# Tuning a minibinder against an antibiotic biosynthesis monooxygenase

The target is an antibiotic biosynthesis monooxygenase from Nocardiaceae.

Target sequence: MTEILRIDKFHVPEASLPEFLATVGQTHEVLGRLDGLVANDVVRLQEGESHFNVVTVVKWRDRHAHDAAGRVMADRARATGFDRTAFWDRLGVEADLGIYTA

Starting binder: SSDLFSKDFTDEERRVLRMLIEMATIYREERGDDPEEIKKYLEEFLKRNGYEDLKVDVDAVVEFVMAQ

Modelled complex:
């Protein structure tokens, strides 16, 4: 079994931080209830010169768990009318998405 | 506080209320501690997302968060 890490990096304007972090927090609560989740963190830049002030790290037991979670979250977005790209655009968020394995 | 979460709230109202509390809390950490600016931020969020008809009390949320 090869664990999968999803590491997304965001530049979030300060005016957008409250809405962005609250929205991400609710999303990550849902992820935390899904089968195959190993670790789930939302972290904030404390020191350094990185462009990205928010990073989310989600570890899945394997690719199957990651892909199954993706389907659940896509269904949730459709059911609630949530458009992630429009959300980022409205808030001025820049995103650097990545899926990693050791 | 128990006064924020009415037993009459729908599931959507409860989710939005939790969202408002979290947004206000983060606002205090990142942008400042002015309750009127926090209130404006929450009201704009409700308007942008079409939540004007929900029975959530923004003044009560701000009061709750400021008491933390």
């Amino acid at each position: 079994m090869t664990e999968i890490l999803r590491i997304d990096k965001f530049h979030v304007p300060e005016a957008s931080l409250p809405e962005f972090l609250a929205t991400v927090g609710q999303t990550h609560e849902v992820l935390g209830r899904l089968d195959g989740l190993v670790a789930n963190d939302v972290v904030r830049l404390q020191e350094g010169e990185s462009h990205f002030n928010v990073v989310t790290v989600v570890k899945w037991r394997d690719r199957h768990a990651h892909d199954a979670a993706g389907r659940v979250m896509a269904d949730r977005a459709r059911a609630t009318g949530f458009d992630r790209t429009a959300f980022w655009d409205r808030l001025g968020v820049e995103a650097d998405l990545g899926i990693y394995t050791a | 506080s128990s006064d924020l979460f009415s037993k009459d709230f729908t599931d959507e109202e409860r989710r939005v209320l939790r969202m408002l509390i979290e947004m206000a809390t983060i606002y205090r950490e990142e942008r400042g501690d002015d309750p009127e600016e926090i209130k404006k931020y929450l009201e704009e969020f409700l308007k942008r997302n079409g939540y004007e008809d929900l029975k959530v009390d923004v003044d009560a949320v701000v009061e709750f968060v400021m008491a933390q």

Every structure and every change in binding described here is a computed prediction, unconfirmed by measurement.

## The middle of binder helix 1

The first mutant makes three swaps in helix 1: E22G, I26M and E29L. In the starting design, our initial reference, binder E22 rests on target A22, I26 covers target P18, L21 and A22, and E29 grazes target R44. The prediction is a large loss in affinity. No reliable bound pose emerges, perhaps partly because a flexible glycine weakens the helix.

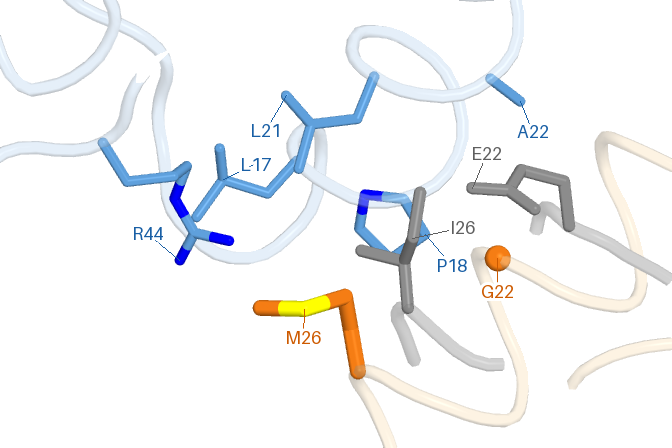
I26M and E22G near target P18, L21 and A22, with old side chains gray, new ones orange and target residues blue. Each close-up shows one of several predicted models, with close polar atoms joined by dashes; the text follows the consensus of the predictions, so the two can differ.

Next come E12K, I26Y and N49G. Binder E12 has no lasting contact, I26 sits on that nonpolar patch, and N49, in helix 2, brushes target E19 and R90. These swaps are expected to hinder binding severely. The binder cannot be placed with confidence, so no contacts single out a cause.

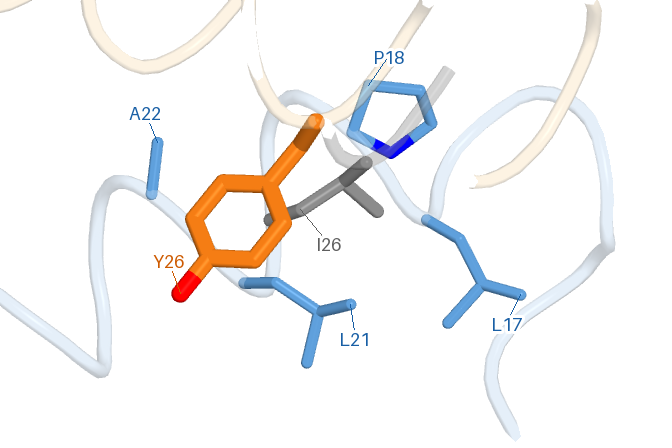
I26Y beside target L17, P18, L21 and A22.

M23Q, E29D and N49Q replace a methionine lying against target P18 and E19, plus two marginal contacts. The modelled complex forms far less readily. Its geometry is uncertain, but a polar glutamine may be a poor partner for the target's proline ring.

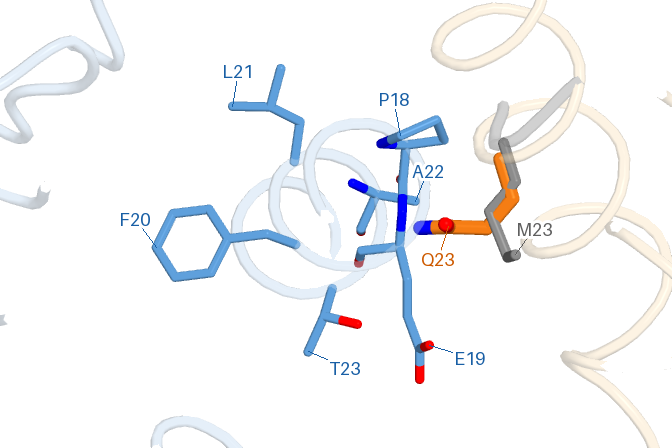
M23Q, overlaid on the reference pose, near target P18, E19 and A22.

## Around target P18, E19 and R44

R18M alters a glancing contact with target Q26, while I26V and Y27N change two residues that meet target P18. In the model, this seems to hurt binding badly. No convincing pose remains, possibly because two smaller side chains leave the proline poorly covered.

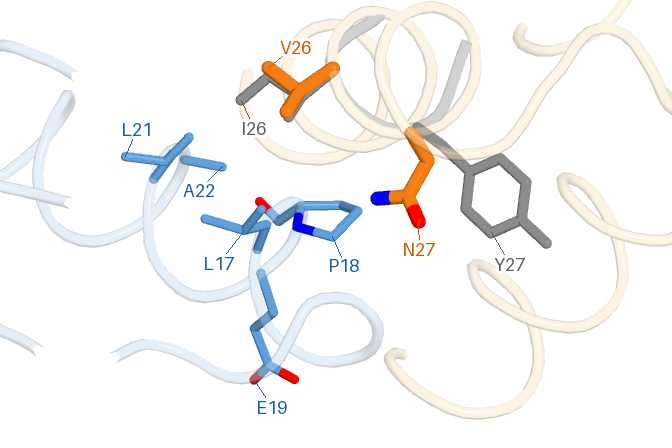
I26V and Y27N, overlaid on the reference pose, near target P18, L21 and A22.

Y27V, E30W and R48W replace the tyrosine on target P18 and two salt bridge partners: binder E30 pairs with target R44, and binder R48 with target E19. Predicted affinity is heavily compromised. The binder finds no dependable position, and a plausible contributor is that tryptophan cannot supply either charge.

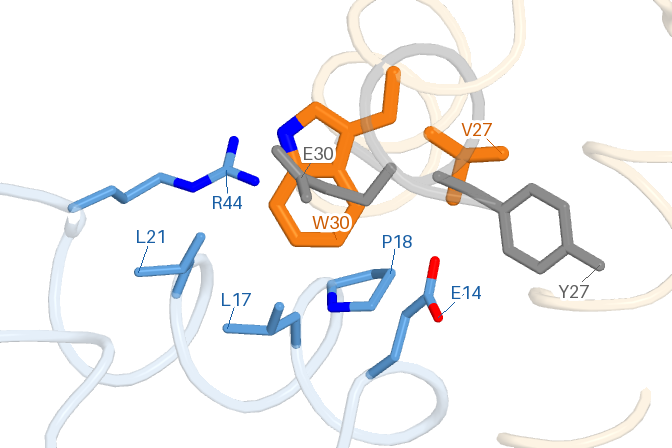
E30W and Y27V near target E14, P18 and R44.

Still working from the start, the next mutant combines M19I, I26Y and Y41Q. Binder M19 touches target A22, T23 and Q26, and I26 covers the nonpolar patch. Binder Y41 leans on target P18 and hydrogen-bonds to the backbone of target A15 and E19. With these swaps, the binder is predicted to grip better, and it becomes the reference.

Binder Y26 now spreads over target L17, P18 and L21, while I19 holds target A22 and Q26. Binder Q41 makes no steady contact, and R31 leaves target A15 and P18. Meanwhile, binder N49 gains hydrogen bonds to target E19 and R90, and R15 reaches target T80. A broad ring may suit the patch, though I26Y also appears in an earlier loss, so its context evidently matters.

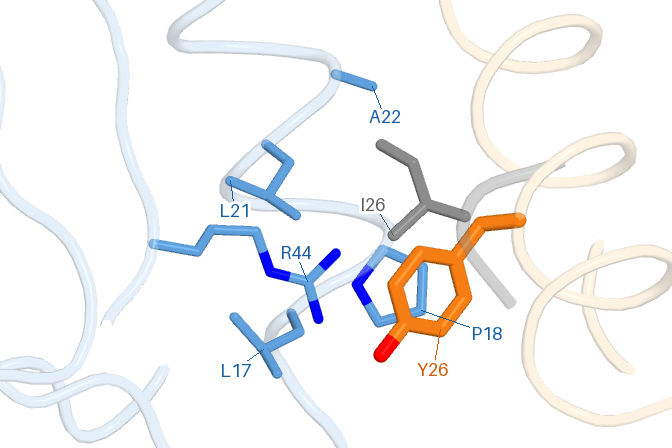
I26Y with target L17, P18, L21, A22 and R44.

## Opposite target Q26 and T80

R15F, E22N and M23L follow. Binder R15 has a backbone hydrogen bond with target Q26 and touches target T80, E22 rests on target A22, and M23 meets target P18 and E19. The computed result is a gain in affinity, and all three swaps carry forward.

Binder F15 nestles against target Q26, T80 and F82, and L23 covers target P18 and A22. Binder N22 hydrogen-bonds to target E29 and the backbone of target A22. Binder D11, E12 and R18 also settle onto target A79, T80 and Q26, respectively, although Y26 loses target L17. Aromatic packing probably helps, as may a neutral amide in place of an acid near the target's glutamate.

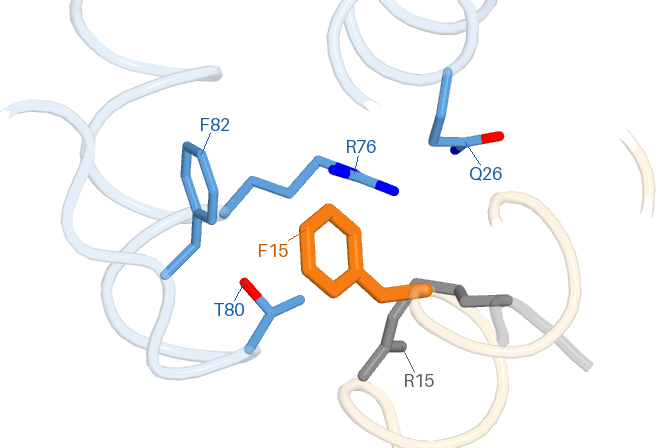
R15F among target Q26, R76, T80 and F82.

E12K and R18S change the residues touching target T80 and Q26, while D33M changes a loop residue with no steady partner. The trio is predicted to help binding, giving a new reference. The contacts are unchanged and do not explain the gain. With E12K and I26Y both now accepted, suspicion for the second mutant's loss falls on N49G, although the surrounding sequences differ.

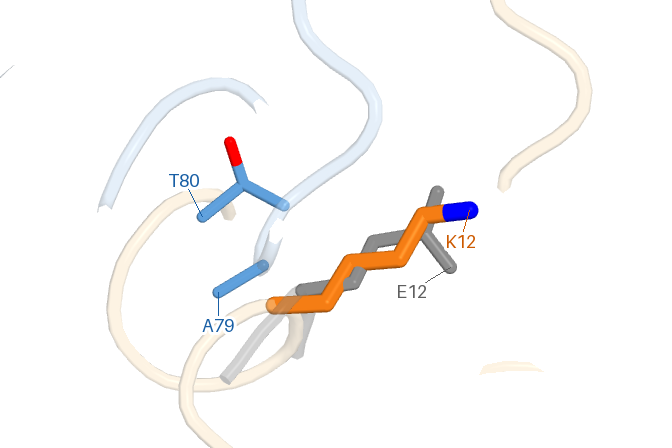
E12K beside target A79 and T80.

The next mutant carries K12R, F15L and Q68E. Binder K12 touches target T80, F15 spans target Q26, T80 and F82, and the terminal Q68 has no regular contact. The complex is expected to form less readily, so the reference stands. Binder R12 adds a hydrogen bond to the backbone of target T80, but L15 no longer reaches target F82. Losing that aromatic pairing may outweigh the new bond.

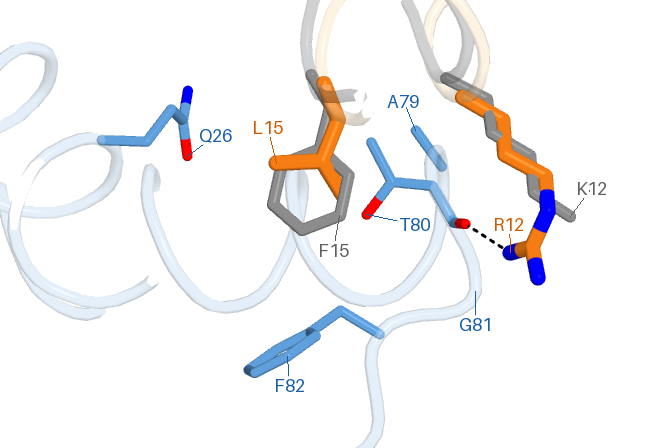
F15L and K12R near target Q26, T80 and F82.

## Binder position 23 and its neighbours

L23I, Y26F and Y27R change the cluster on target P18, where binder L23 also meets target A22 and Y26 meets target L21. This combination seems very damaging to predicted binding. There is no trustworthy pose to inspect, but a charged arginine and a beta-branched isoleucine could both disturb the cluster.

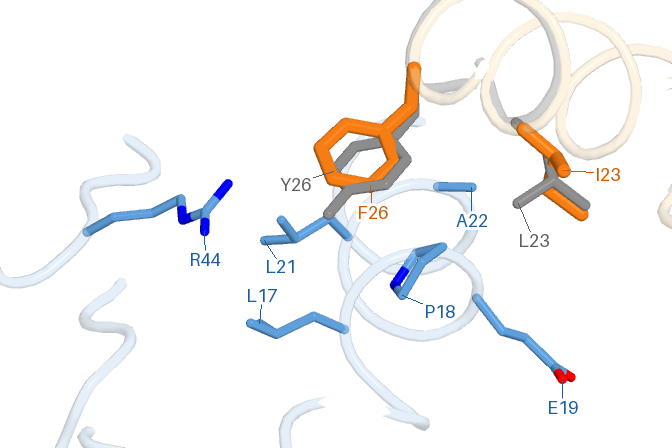
Y26F and L23I near target P18, L21 and A22.

K12R, S18E and L23M alter the residues on target T80, on target Q26, and on target P18 and A22, respectively. Computed affinity is compromised. Binder E18 gains a hydrogen bond to target Q26 and a salt bridge to target R76, but M23 trades target P18 for E19. Binder I19 also loses target A22 and Q26, and N22 loses its bond to target E29. The new polar contacts apparently cannot pay for a loosened centre.

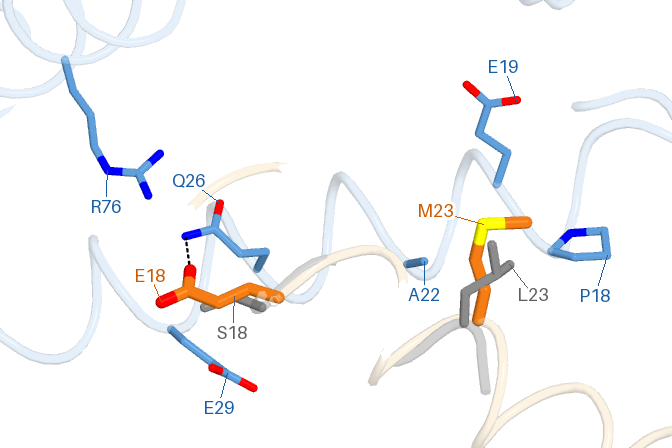
L23M and S18E with target P18, A22, Q26 and R76.

F15L, L23F and E30T change the ring beside target F82, the leucine on target P18 and A22, and the acid paired with target R44. The modelled binder grips far worse. Binder F23 adds contact with target E19, but L15 misses target F82, T30 forms no salt bridge, and Y26 slips off target L21. Losses spread along the helix probably add up.

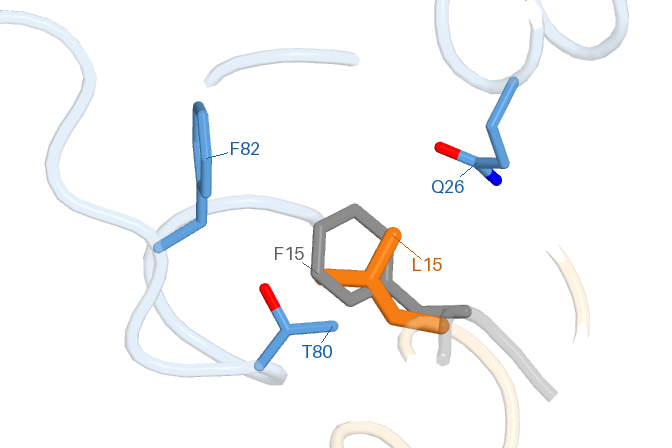
F15L beside target Q26, T80 and F82.

## The target surface from P18 to E29

N22M, Y26W and Y27V replace the asparagine bonded to target A22 and E29 and both tyrosines on target P18. The calculation gives a steep loss in affinity. The binder adopts a different pose, with M22 against target V30, L31, V72 and R76, W26 in a patch including target L34, A65 and A68, and V27 without a steady partner. These new contacts appear to be a poor substitute for the original site.

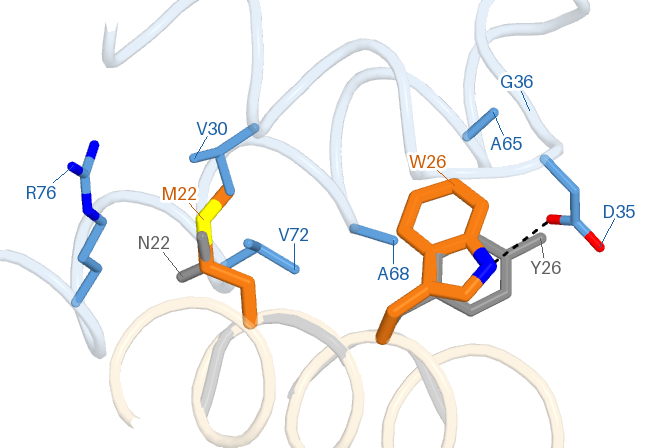
Y26W and N22M near target V30, D35, A68 and V72, with the old binder overlaid on the new pose.

F15V and S18Y change two residues touching target Q26, and F45K changes the helix 2 ring resting on target E19. Together they are predicted to hinder binding greatly. No clear pose survives. Valine may be too short to reach target F82, and a charge at binder position 45 could also upset the packing.

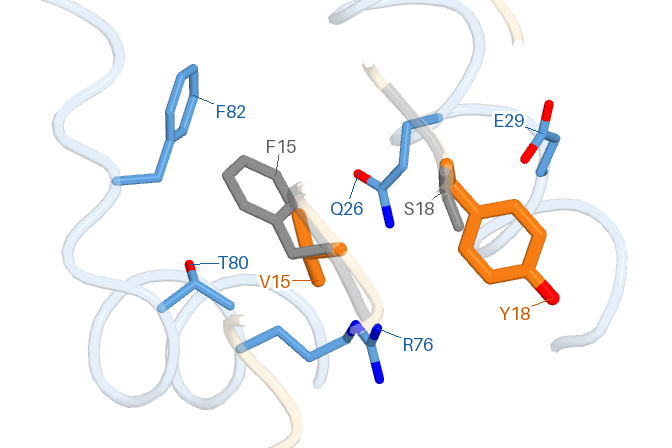
F15V and S18Y, overlaid on the reference pose, near target Q26, T80 and F82.

N22H, L23P and F45Y alter two neighbours on target A22, along with that same ring on target E19. The complex is computed to form much less readily. The binder's placement is unresolved, but proline is a natural suspect, since it lacks the backbone hydrogen bond donor needed in mid-helix.

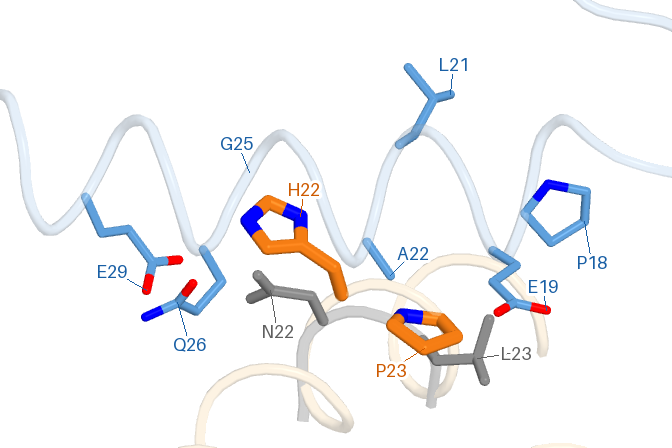
N22H and L23P, overlaid on the reference pose, near target P18, A22 and E29.

N22I, Y26M and Y27F again replace the asparagine bonded to target A22 and E29 and the tyrosine pair on target P18. By prediction, this seems to hurt binding sharply. Binder M26 and F27 still cover target P18, and I22 touches target A22 and Q26, but the asparagine's hydrogen bonds are gone. That loss may be the reason, though the tyrosine swaps could contribute.

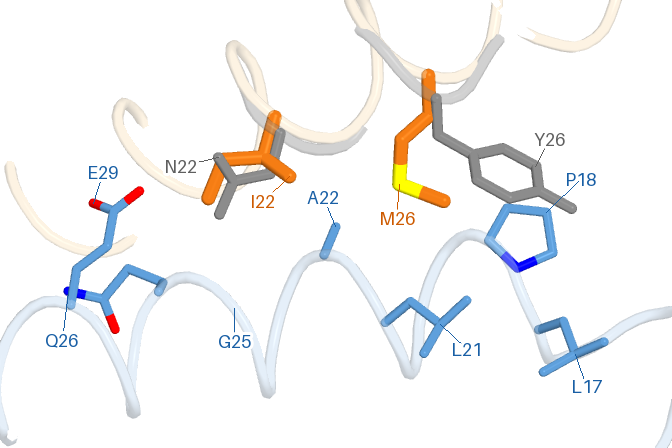
N22I and Y26M near target P18, L21, A22 and E29.

## What this target wants from a binder

The best design is the eighth mutant, which carries E12K, R15F, R18S, M19I, E22N, M23L, I26Y, D33M and Y41Q. Its predicted binding is far better than the starting design's, and its interface is modelled with confidence.

Final binder: SSDLFSKDFTDKERFVLSILINLATYYREERGMDPEEIKKQLEEFLKRNGYEDLKVDVDAVVEFVMAQ

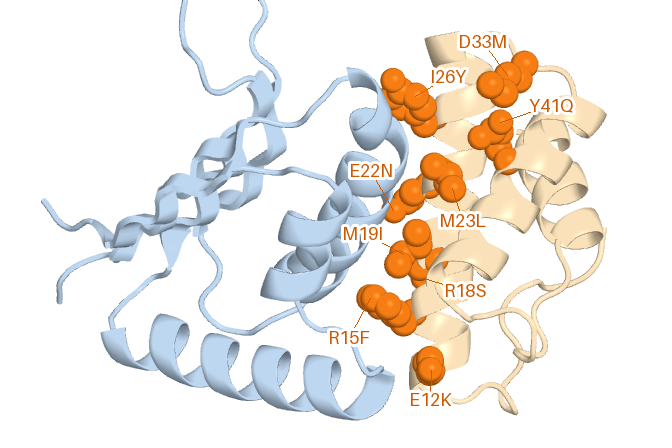
The whole final complex, with the target pale blue, the binder pale orange and side chains that differ from the start as orange spheres.

Because the swaps always come in groups, preferences at single positions are inferences. The predictions favor an intact helix 1 with a largely nonpolar face. That means phenylalanine at binder position 15 for target Q26, T80 and F82, isoleucine at 19 for target A22, T23 and Q26, and leucine at 23 for target P18 and A22. Tyrosines at binder positions 26 and 27 complete the cover over target P18, and every mutant that replaces Y27 fares much worse.

Within that face, the predictions favor a small neutral amide at binder position 22, bonding to target E29 and the backbone of target A22. Around it, they favor keeping complementary polar pairs: binder E30 with target R44, R31 with target E14, R48 with target E19, and N49 with target E19 and R90. Binder F45 adds packing against target E19.

The predictions argue against shrinking binder F15, making position 22 nonpolar, putting glycine or proline into the helices, and giving up the salt bridge to target R44. They also suggest that an extra hydrogen bond or salt bridge is a poor bargain when established packing is lost along the way.